Student: This site looks like a greasy patch with a charged rim. Methionines, glycines and other nonpolar residues fill the middle, while arginine, lysine and acidic residues sit around the edge. A binder has to bury oily side chains without stranding a charge. The target is a DUF2267 domain-containing protein from Aurantimonadaceae, and the starting binder is a nanobody.

Target sequence: MSQLTDRVAAAADISPDTANQAIGHILAFMREEGDNQAVGEMISKTPGAQDSIAAAGDPSFNGGGIMALGGKLMGLGLDMGQMRTIAVEMVAEAKAAVGEETVDRAISSVPGLAQFV
Starting nanobody: QVQLQESGGGLVQAGESLRLSCAASGGISSLSDMGWFRQAPGKEREFVASIELRRGIIYAMDFVKGRFTISRDNSKNTLYLQMNSLKPEDTAVYYCAALELRISGTDIILQFYWGQGTQVTVSS

Predicted starting complex, target first:
Amino acid sequence: MSQLTDRVAAAADISPDTANQAIGHILAFMREEGDNQAVGEMISKTPGAQDSIAAAGDPSFNGGGIMALGGKLMGLGLDMGQMRTIAVEMVAEAKAAVGEETVDRAISSVPGLAQFV
Amino acid sequence: QVQLQESGGGLVQAGESLRLSCAASGGISSLSDMGWFRQAPGKEREFVASIELRRGIIYAMDFVKGRFTISRDNSKNTLYLQMNSLKPEDTAVYYCAALELRISGTDIILQFYWGQGTQVTVSS
Repeated sequence: MSQLTDRVAAAADISPDTANQAIGHILAFMREEGDNQAVGEMISKTPGAQDSIAAAGDPSFNGGGIMALGGKLMGLGLDMGQMRTIAVEMVAEAKAAVGEETVDRAISSVPGLAQFV
Repeated sequence: QVQLQESGGGLVQAGESLRLSCAASGGISSLSDMGWFRQAPGKEREFVASIELRRGIIYAMDFVKGRFTISRDNSKNTLYLQMNSLKPEDTAVYYCAALELRISGTDIILQFYWGQGTQVTVSS
């Protein structure tokens, strides 16, 4: 069980398994849509990140974009507040692992997220 | 408060077409994306297609590519889904959805808005 998974599960008040699924879907989405180098560095250097992607079943969004990701997360039983909390904790943990600049590049490289930095 | 109203559903034969409409009102200037989901009986709601409102980039699932076309009328704040070559497996309630997403440092605004849905039934 990674620090990221434990942190997310506690903050969002969800099971560790649900947290793993959510984290894995979000990271797989970013890897599919974002810059291979920035997102890849974030995934490789954030402890537990690759395990969470595997736990989610290495999902594909088939070009569906951010709203497809939202649909999959709601399918896990998550509400909007839980999704927001998960995202906040993931960003914080990733910044601690690889620094703010790398995380900002990774987020900016994902088209559905880029307009907000 | 953003409000979404779908229309255009109905009963059609396999191979026919329908056009769904979604009228958006309220605080729509904060929206980042609009799109369509569907939910078949006994199944989970699934993503169909969407448009990123600022750049006009279209996203669509592979299972509808070539058959469904998403578009919008900027002047009317209306989203459309043109559904061609309909199949019985397209039978579902179709929901208009809108996303408000903003990331500023660690501050994240995230809200999904939903219409009430419109039934599409495709008979074999």

Which parts of the nanobody meet the patch?

Tutor: Mostly CDR3. Its Leu99, Leu101, Ile103, Ile108, Leu110 and Phe112 all rest against the target, helped by framework Phe37, Phe47 and Trp114. From CDR1 and CDR2, Asp33 and Ser50 touch the target's Met67. Numbering simply counts along each chain, not by an antibody scheme. Structures and changes in binding alike are computed here, not measured.

Student: The first round puts tryptophan in place of Phe112, in CDR3. What happens?

Tutor: It comes out ahead in the prediction, so Trp112 is carried forward. Phe112 lies against the target's Met67, Gly70, Met74 and Met80, and Trp112 keeps all four. A likely reason is that the larger aromatic surface covers more of this methionine-rich patch.

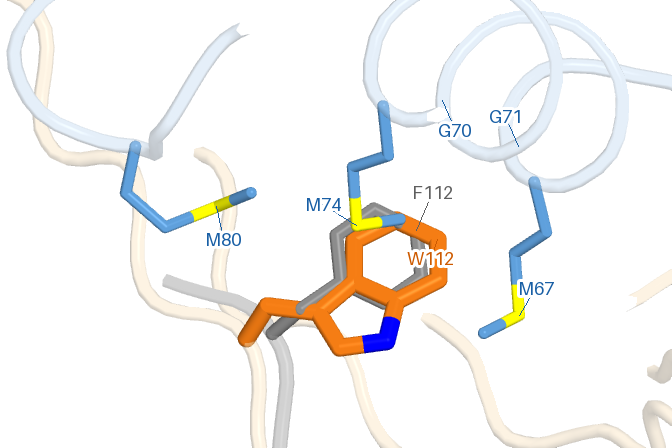
Tryptophan (orange) in place of Phe112 (gray), with the target's Met67, Gly70, Gly71, Met74 and Met80 in blue. The close-ups each come from a single predicted structure, whose polar contacts are dashed; only those that persist from model to model count as bonds in the text.

Student: The next round combines three mutations: lysine in place of Arg55 in CDR2, and isoleucine in place of Leu101 and arginine in place of Gly105, both in CDR3.

Tutor: Predicted affinity stays about level, and none of the three is kept. Arg105 forms salt bridges with the target's Glu100 and Asp104, where Gly105 only grazed Lys95. Ile101 still meets Ile66 and adds Leu113, while Lys55 loses a faint touch on Pro111. Perhaps the new salt bridges merely repay the cost of taking those charges out of water.

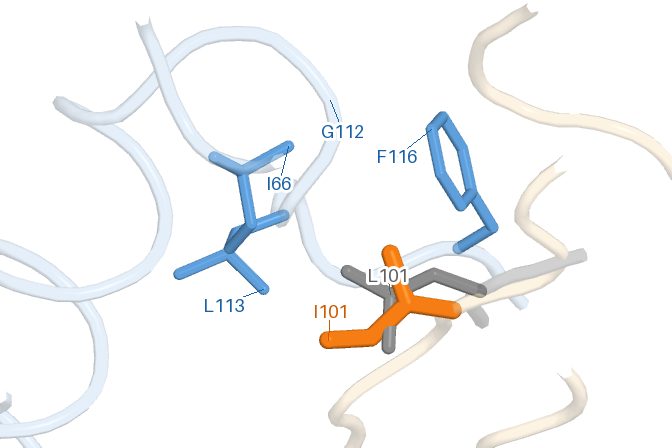
Isoleucine in place of Leu101, with the target's Ile66, Gly112, Leu113 and Phe116.

Student: Now asparagine in place of Arg55, alone.

Tutor: No real change in the prediction, so Arg55 stays in the best design so far. Arg55 has only a slight contact with the target's Pro111, and Asn55 has no steady one. With so little contact to lose, a flat result is unsurprising.

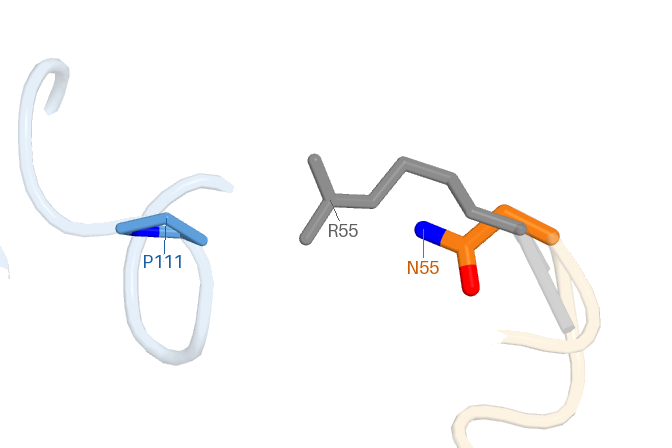
Asparagine in place of Arg55, near the target's Pro111.

Student: The next round has phenylalanine in place of Asp33 in CDR1, valine in place of Gly105, and valine in place of Ile108 in CDR3.

Tutor: Predicted affinity rises, and all three mutations join Trp112 in the best design so far. Asp33 holds an acid against the target's Met67; Phe33 packs on Met67, Ile66 and Gly112. Val105 packs on Glu100, Val103 and Asp104, and its backbone hydrogen-bonds to Lys95. Val108 keeps Ala87 and Val88, and swaps packing on Arg84 for a backbone hydrogen bond to it. Replacing a charge with an aromatic ring on a greasy surface probably helps, but the three shares can't be separated.

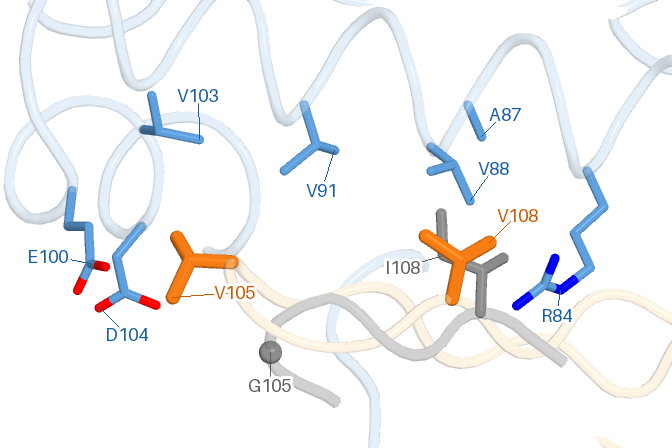
Valine in place of both Gly105 and Ile108, with the target's Arg84, Ala87, Val88, Val91, Glu100, Val103 and Asp104.

Student: Then leucine in place of Arg55, tryptophan in place of Ser104, and tyrosine in place of Val105.

Tutor: This one comes out behind in the prediction, and the best design so far stands. Tyr105 keeps the backbone hydrogen bond to the target's Lys95 but loses the packing on Glu100, Val103 and Asp104. Trp104 reaches Val117, and Leu55 has no steady contact. The bulk of the two new aromatics may disturb this stretch of CDR3, since Ile103 also loses its backbone hydrogen bond with Leu113.

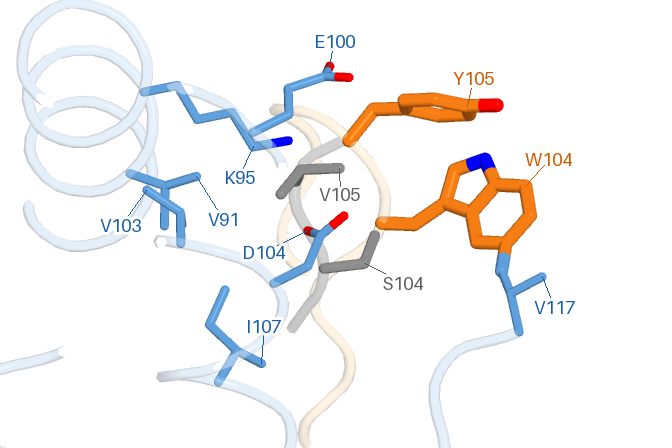
Tyrosine in place of Val105 and tryptophan in place of Ser104, with the target's Val91, Lys95, Glu100, Val103, Asp104, Ile107 and Val117.

Student: What about arginine in place of Ser29 and glycine in place of Ser30, both in CDR1, with isoleucine in place of Leu110 in CDR3?

Tutor: The prediction barely moves, and nothing is carried forward. Positions 29 and 30 have no steady contact before the change, and gain at most a brush against the target's Gln115. Ile110 packs on Met83 and Arg84 just as Leu110 does, as you might expect from two side chains of equal size and greasiness.

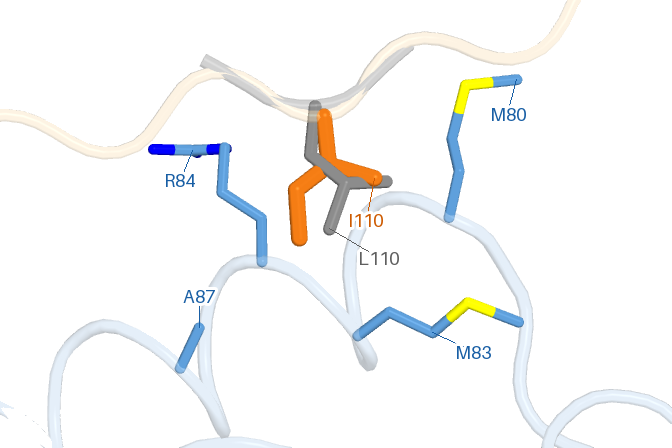
Isoleucine in place of Leu110, with the target's Met80, Met83, Arg84 and Ala87.

Student: Next, aspartate in place of Arg55, isoleucine in place of Leu110 again, and asparagine in place of Gln111 in CDR3.

Tutor: It moves ahead in the prediction, and all three are kept. Gln111 has no steady contact, whereas Asn111 hydrogen-bonds to the target's Arg84. Ile110 holds its packing and adds a backbone hydrogen bond to Arg84, while Val108 gives one up. Asp55 touches nothing steadily. The polar link from Asn111 to a charged rim residue is a plausible source of the gain, though no round tests it alone.

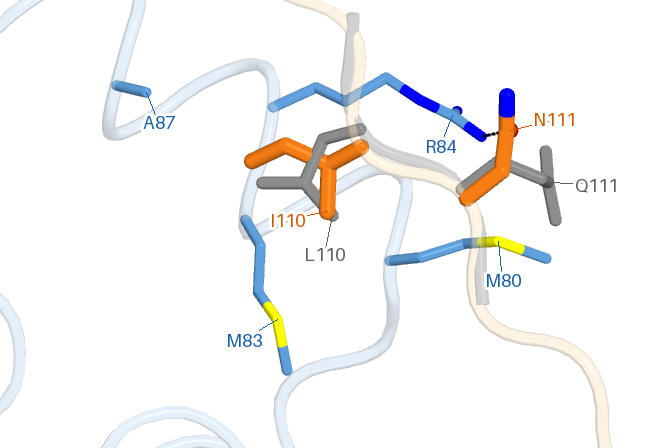
Isoleucine in place of Leu110 and asparagine in place of Gln111, with the target's Met80, Met83, Arg84 and Ala87.

Student: From there, leucine in place of Phe33, proline in place of Ser104, and leucine in place of Val105.

Tutor: Predicted affinity falls a long way, so all three are dropped. Leu33 still meets the target's Ile66 and Met67 but not Gly112. Leu105 loses the backbone hydrogen bond to Lys95 and only grazes the residues Val105 packs on. Proline's rigidity may also reshape the loop, but the blame can't be divided.

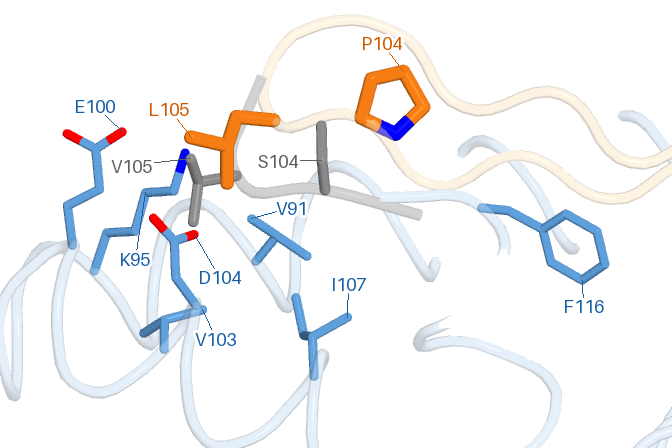
Leucine in place of Val105 and proline in place of Ser104, with the target's Val91, Lys95, Glu100, Val103, Asp104, Ile107 and Phe116.

Student: Another trio: asparagine in place of Ser32 in CDR1, leucine in place of Phe33, and leucine in place of Ile110.

Tutor: Far behind in the prediction, and the best design so far is unchanged. Asn32 keeps the hydrogen bond to the target's Gln115 and packs on it too, and Leu110 matches the contacts of Ile110. Leu33 again misses Gly112, and Asn111 loses its hydrogen bond to Arg84. Losing the aromatic ring at 33 may matter, but these modest changes don't fully explain so large a drop.

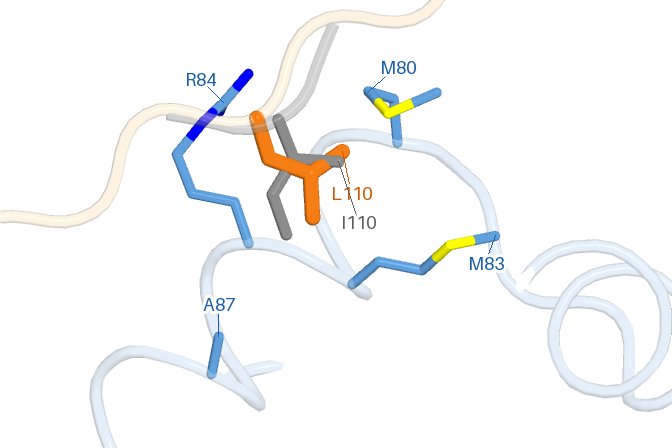
Leucine in place of Ile110, with the target's Met80, Met83, Arg84 and Ala87.

Student: Now glycine in place of Val105, isoleucine in place of Val108, and leucine in place of Ile110.

Tutor: Predicted affinity falls, though less steeply, and the three are set aside. Ile108 and Leu110 keep the contacts of the residues they replace. Gly105 doesn't: the backbone hydrogen bond to the target's Lys95 and the packing on Glu100, Val103 and Asp104 all go. Having no side chain to pack, glycine is the likeliest weak point, but it isn't tested alone.

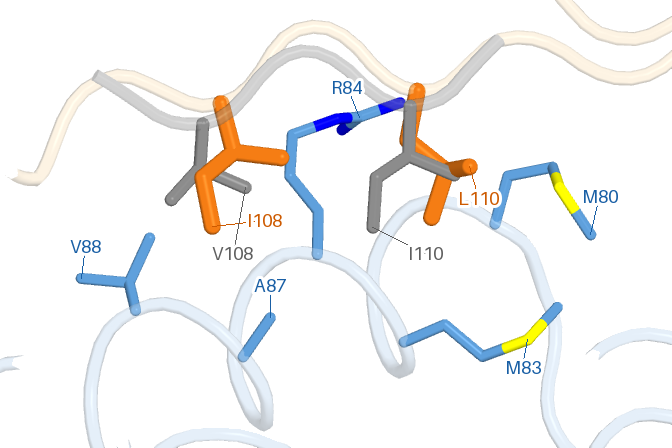
Leucine in place of Ile110 and isoleucine in place of Val108, with the target's Met80, Met83, Arg84, Ala87 and Val88.

Student: Next, lysine in place of Leu99, isoleucine in place of Leu101, and asparagine in place of Ile103, all in CDR3.

Tutor: It comes out far behind, and the model can't settle on a way for the two proteins to fit together. In the best design so far, Leu99 packs on the target's Met67, Leu101 on Ile66 and Leu113, and Ile103 on Ile107 and Leu113. A charge and a polar amide in such greasy surroundings are the probable trouble; Ile101 appeared earlier in a round that held level.

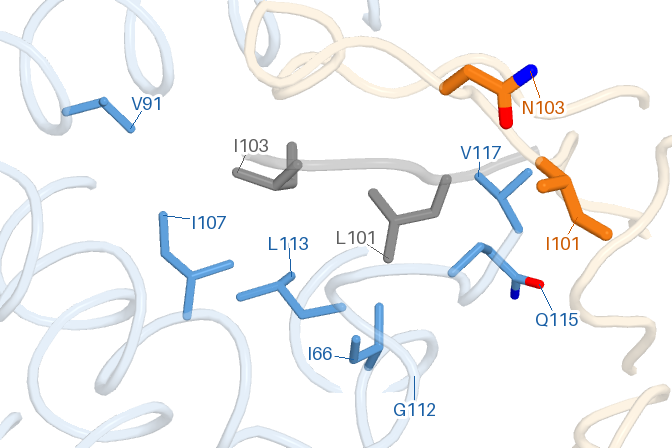
Asparagine in place of Ile103 and isoleucine in place of Leu101, laid onto the earlier design's pose, with the target's Ile66, Val91, Ile107, Gly112, Leu113, Gln115 and Val117.

Student: Then leucine in place of Ser50 and serine in place of Arg54, both in CDR2, with lysine in place of Ser104.

Tutor: Another large fall in predicted affinity, again without a dependable modelled complex. Ser50 sits against the target's Met67, Arg54 grazes Gln115 and Phe116, and Ser104 grazes Val91 and Ile107. Lysine would bring a charge near those last two nonpolar residues, which could hurt, but the round doesn't isolate it.

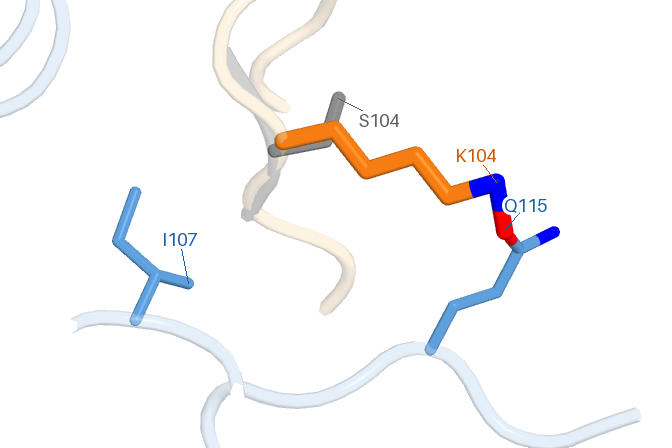
Lysine in place of Ser104, with the target's Ile107 and Gln115.

Student: How about glutamine in place of Arg54, valine in place of Ala98 in CDR3, and glutamine in place of Val108?

Tutor: The prediction puts it far behind, with the nanobody shifted on the target. Val108 packs on Arg84, Ala87 and Val88; Gln108 leaves them and hydrogen-bonds to the backbone of Gln115. Phe33 loses Gly112 and Leu101 loses Ile66, while Val98 touches Met67 as lightly as Ala98 does. A polar side chain probably suits the Ala87 and Val88 surface poorly.

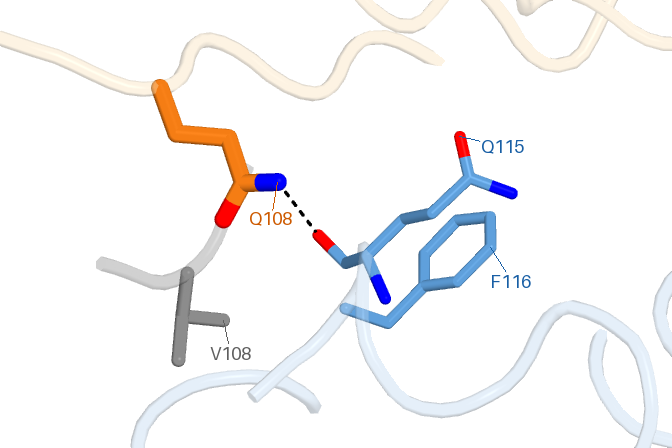
Glutamine in place of Val108, with the old binder laid onto the new pose and the target's Gln115 and Phe116.

Student: Next, lysine in place of Thr106 in CDR3, isoleucine in place of Val108, and tryptophan in place of Ile110.

Tutor: It ends up behind in the prediction and is not adopted. Trp110 touches more of the target, adding Leu73 and Ala87 to Met83 and Arg84, but its backbone hydrogen bond to Arg84 disappears, as does the one from Asn111. Trp112 also lets go of Met74. Tryptophan's size may push its neighbors out of place.

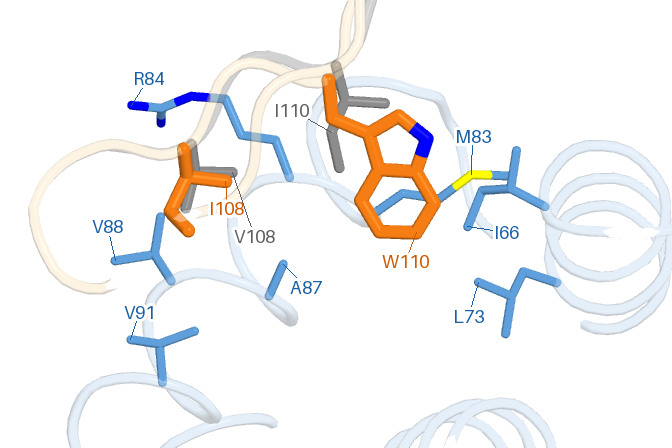
Tryptophan in place of Ile110 and isoleucine in place of Val108, with the target's Ile66, Leu73, Met83, Arg84, Ala87, Val88 and Val91.

Student: And phenylalanine in place of Ser50, proline in place of Leu99, and isoleucine in place of Leu101?

Tutor: Predicted affinity drops sharply, and no trustworthy arrangement of the pair emerges. Ser50 and Leu99 both rest on the target's Met67, so the round alters two neighbors of one residue. Phenylalanine's bulk and proline's stiffness are both reasonable suspects.

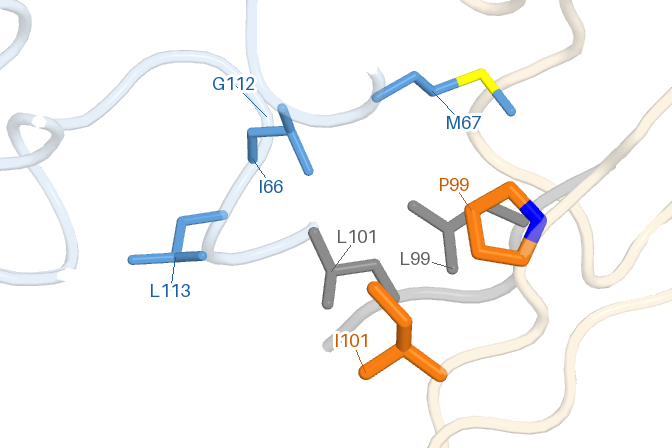
Isoleucine in place of Leu101 and proline in place of Leu99, laid onto the earlier design's pose, with the target's Ile66, Met67, Gly112 and Leu113.

Student: Now a single mutation: isoleucine in place of Ser104.

Tutor: Far behind in the prediction, and here the cause is this one residue. Ser104 only skims the target's Val91 and Ile107; Ile104 skims Gln115 instead. Around it, Ile103 loses its backbone hydrogen bond with Leu113, and Arg102 its packing on Gln115. The bulkier side chain seems to unsettle the loop.

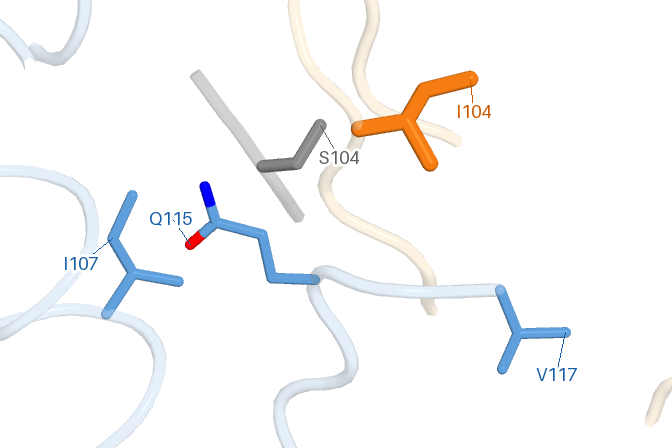
Isoleucine in place of Ser104, with the target's Ile107, Gln115 and Val117.

Student: Glutamine in place of Tyr59, in CDR2, also alone?

Tutor: The two come out about even, so Tyr59 remains. It packs on the target's Gly64 and Gly65, and Gln59 keeps only Gly64. That lost contact at the edge appears to carry little weight.

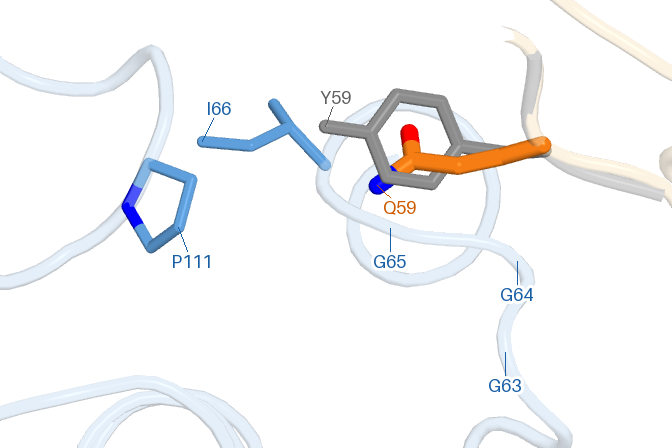
Glutamine in place of Tyr59, with the target's Gly63, Gly64, Gly65, Ile66 and Pro111.

Student: And tyrosine in place of Leu99, by itself?

Tutor: Predicted affinity falls heavily, so Leu99 stays. Tyr99 actually packs on more of the target, adding Gly70 and Met74 to Met67, while Phe37 loses Met74. The contacts don't explain a drop this large; perhaps the bigger, more polar side chain crowds its neighbors.

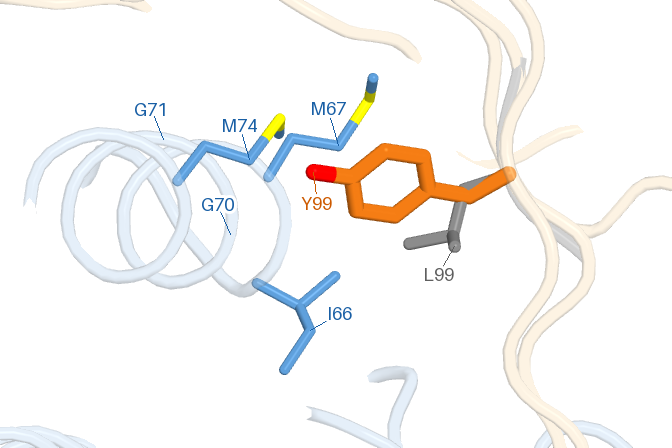
Tyrosine in place of Leu99, with the target's Ile66, Met67, Gly70, Gly71 and Met74.

Student: Which design finishes on top?

Tutor: The one from the round that brought in Asp55, Ile110 and Asn111. It also carries Phe33, Val105, Val108 and Trp112, and its predicted affinity is far above the start's.

Best design overall: QVQLQESGGGLVQAGESLRLSCAASGGISSLSFMGWFRQAPGKEREFVASIELRDGIIYAMDFVKGRFTISRDNSKNTLYLQMNSLKPEDTAVYYCAALELRISVTDVIINWYWGQGTQVTVSS

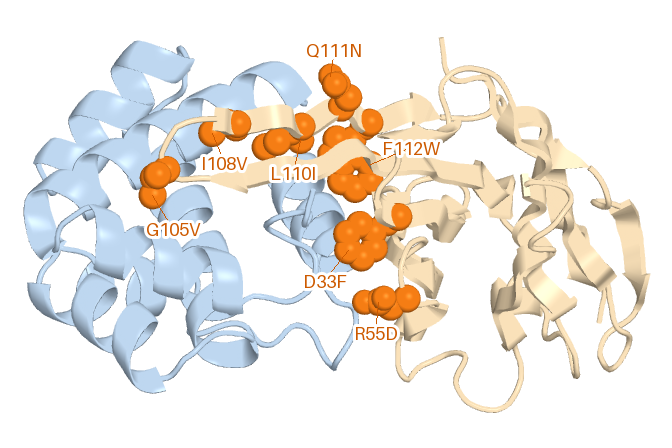
The whole final complex, with the target in pale blue, the binder in pale orange, and side chains that differ from the start as orange spheres.

Student: So what does this target want from a binder?

Tutor: The predictions favor a greasy center with small, precise polar touches at the rim. Trp112 has the clearest support: a broad aromatic over Met67, Gly70, Met74 and Met80. Phenylalanine looks right at 33, since both rounds with leucine there fall far behind, though always in company. Leu99 should stay a leucine; tyrosine fails alone, and lysine and proline fail in combinations.

Keep 101 and 103 nonpolar, facing Ile66, Ile107 and Leu113. At 108, a compact aliphatic such as valine suits Ala87 and Val88. At 110, leucine and isoleucine make similar contacts, and the choice between them is unsettled. Valine is the best-supported choice at 105, while asparagine at 111 offers a hydrogen bond to Arg84; neither is proven alone.

Leave Ser104 small: isoleucine fails there by itself, and tryptophan, proline and lysine all sit in losing rounds. Be wary of bulk at Ser50 too, on thinner evidence. Positions 55 and 59 look tolerant, so they are poor places to seek large gains. Above all, avoid putting charge or polarity into the greasy center, and don't assume that more contacts mean tighter predicted binding: Tyr99 and Trp110 both gain contacts in rounds that fall behind.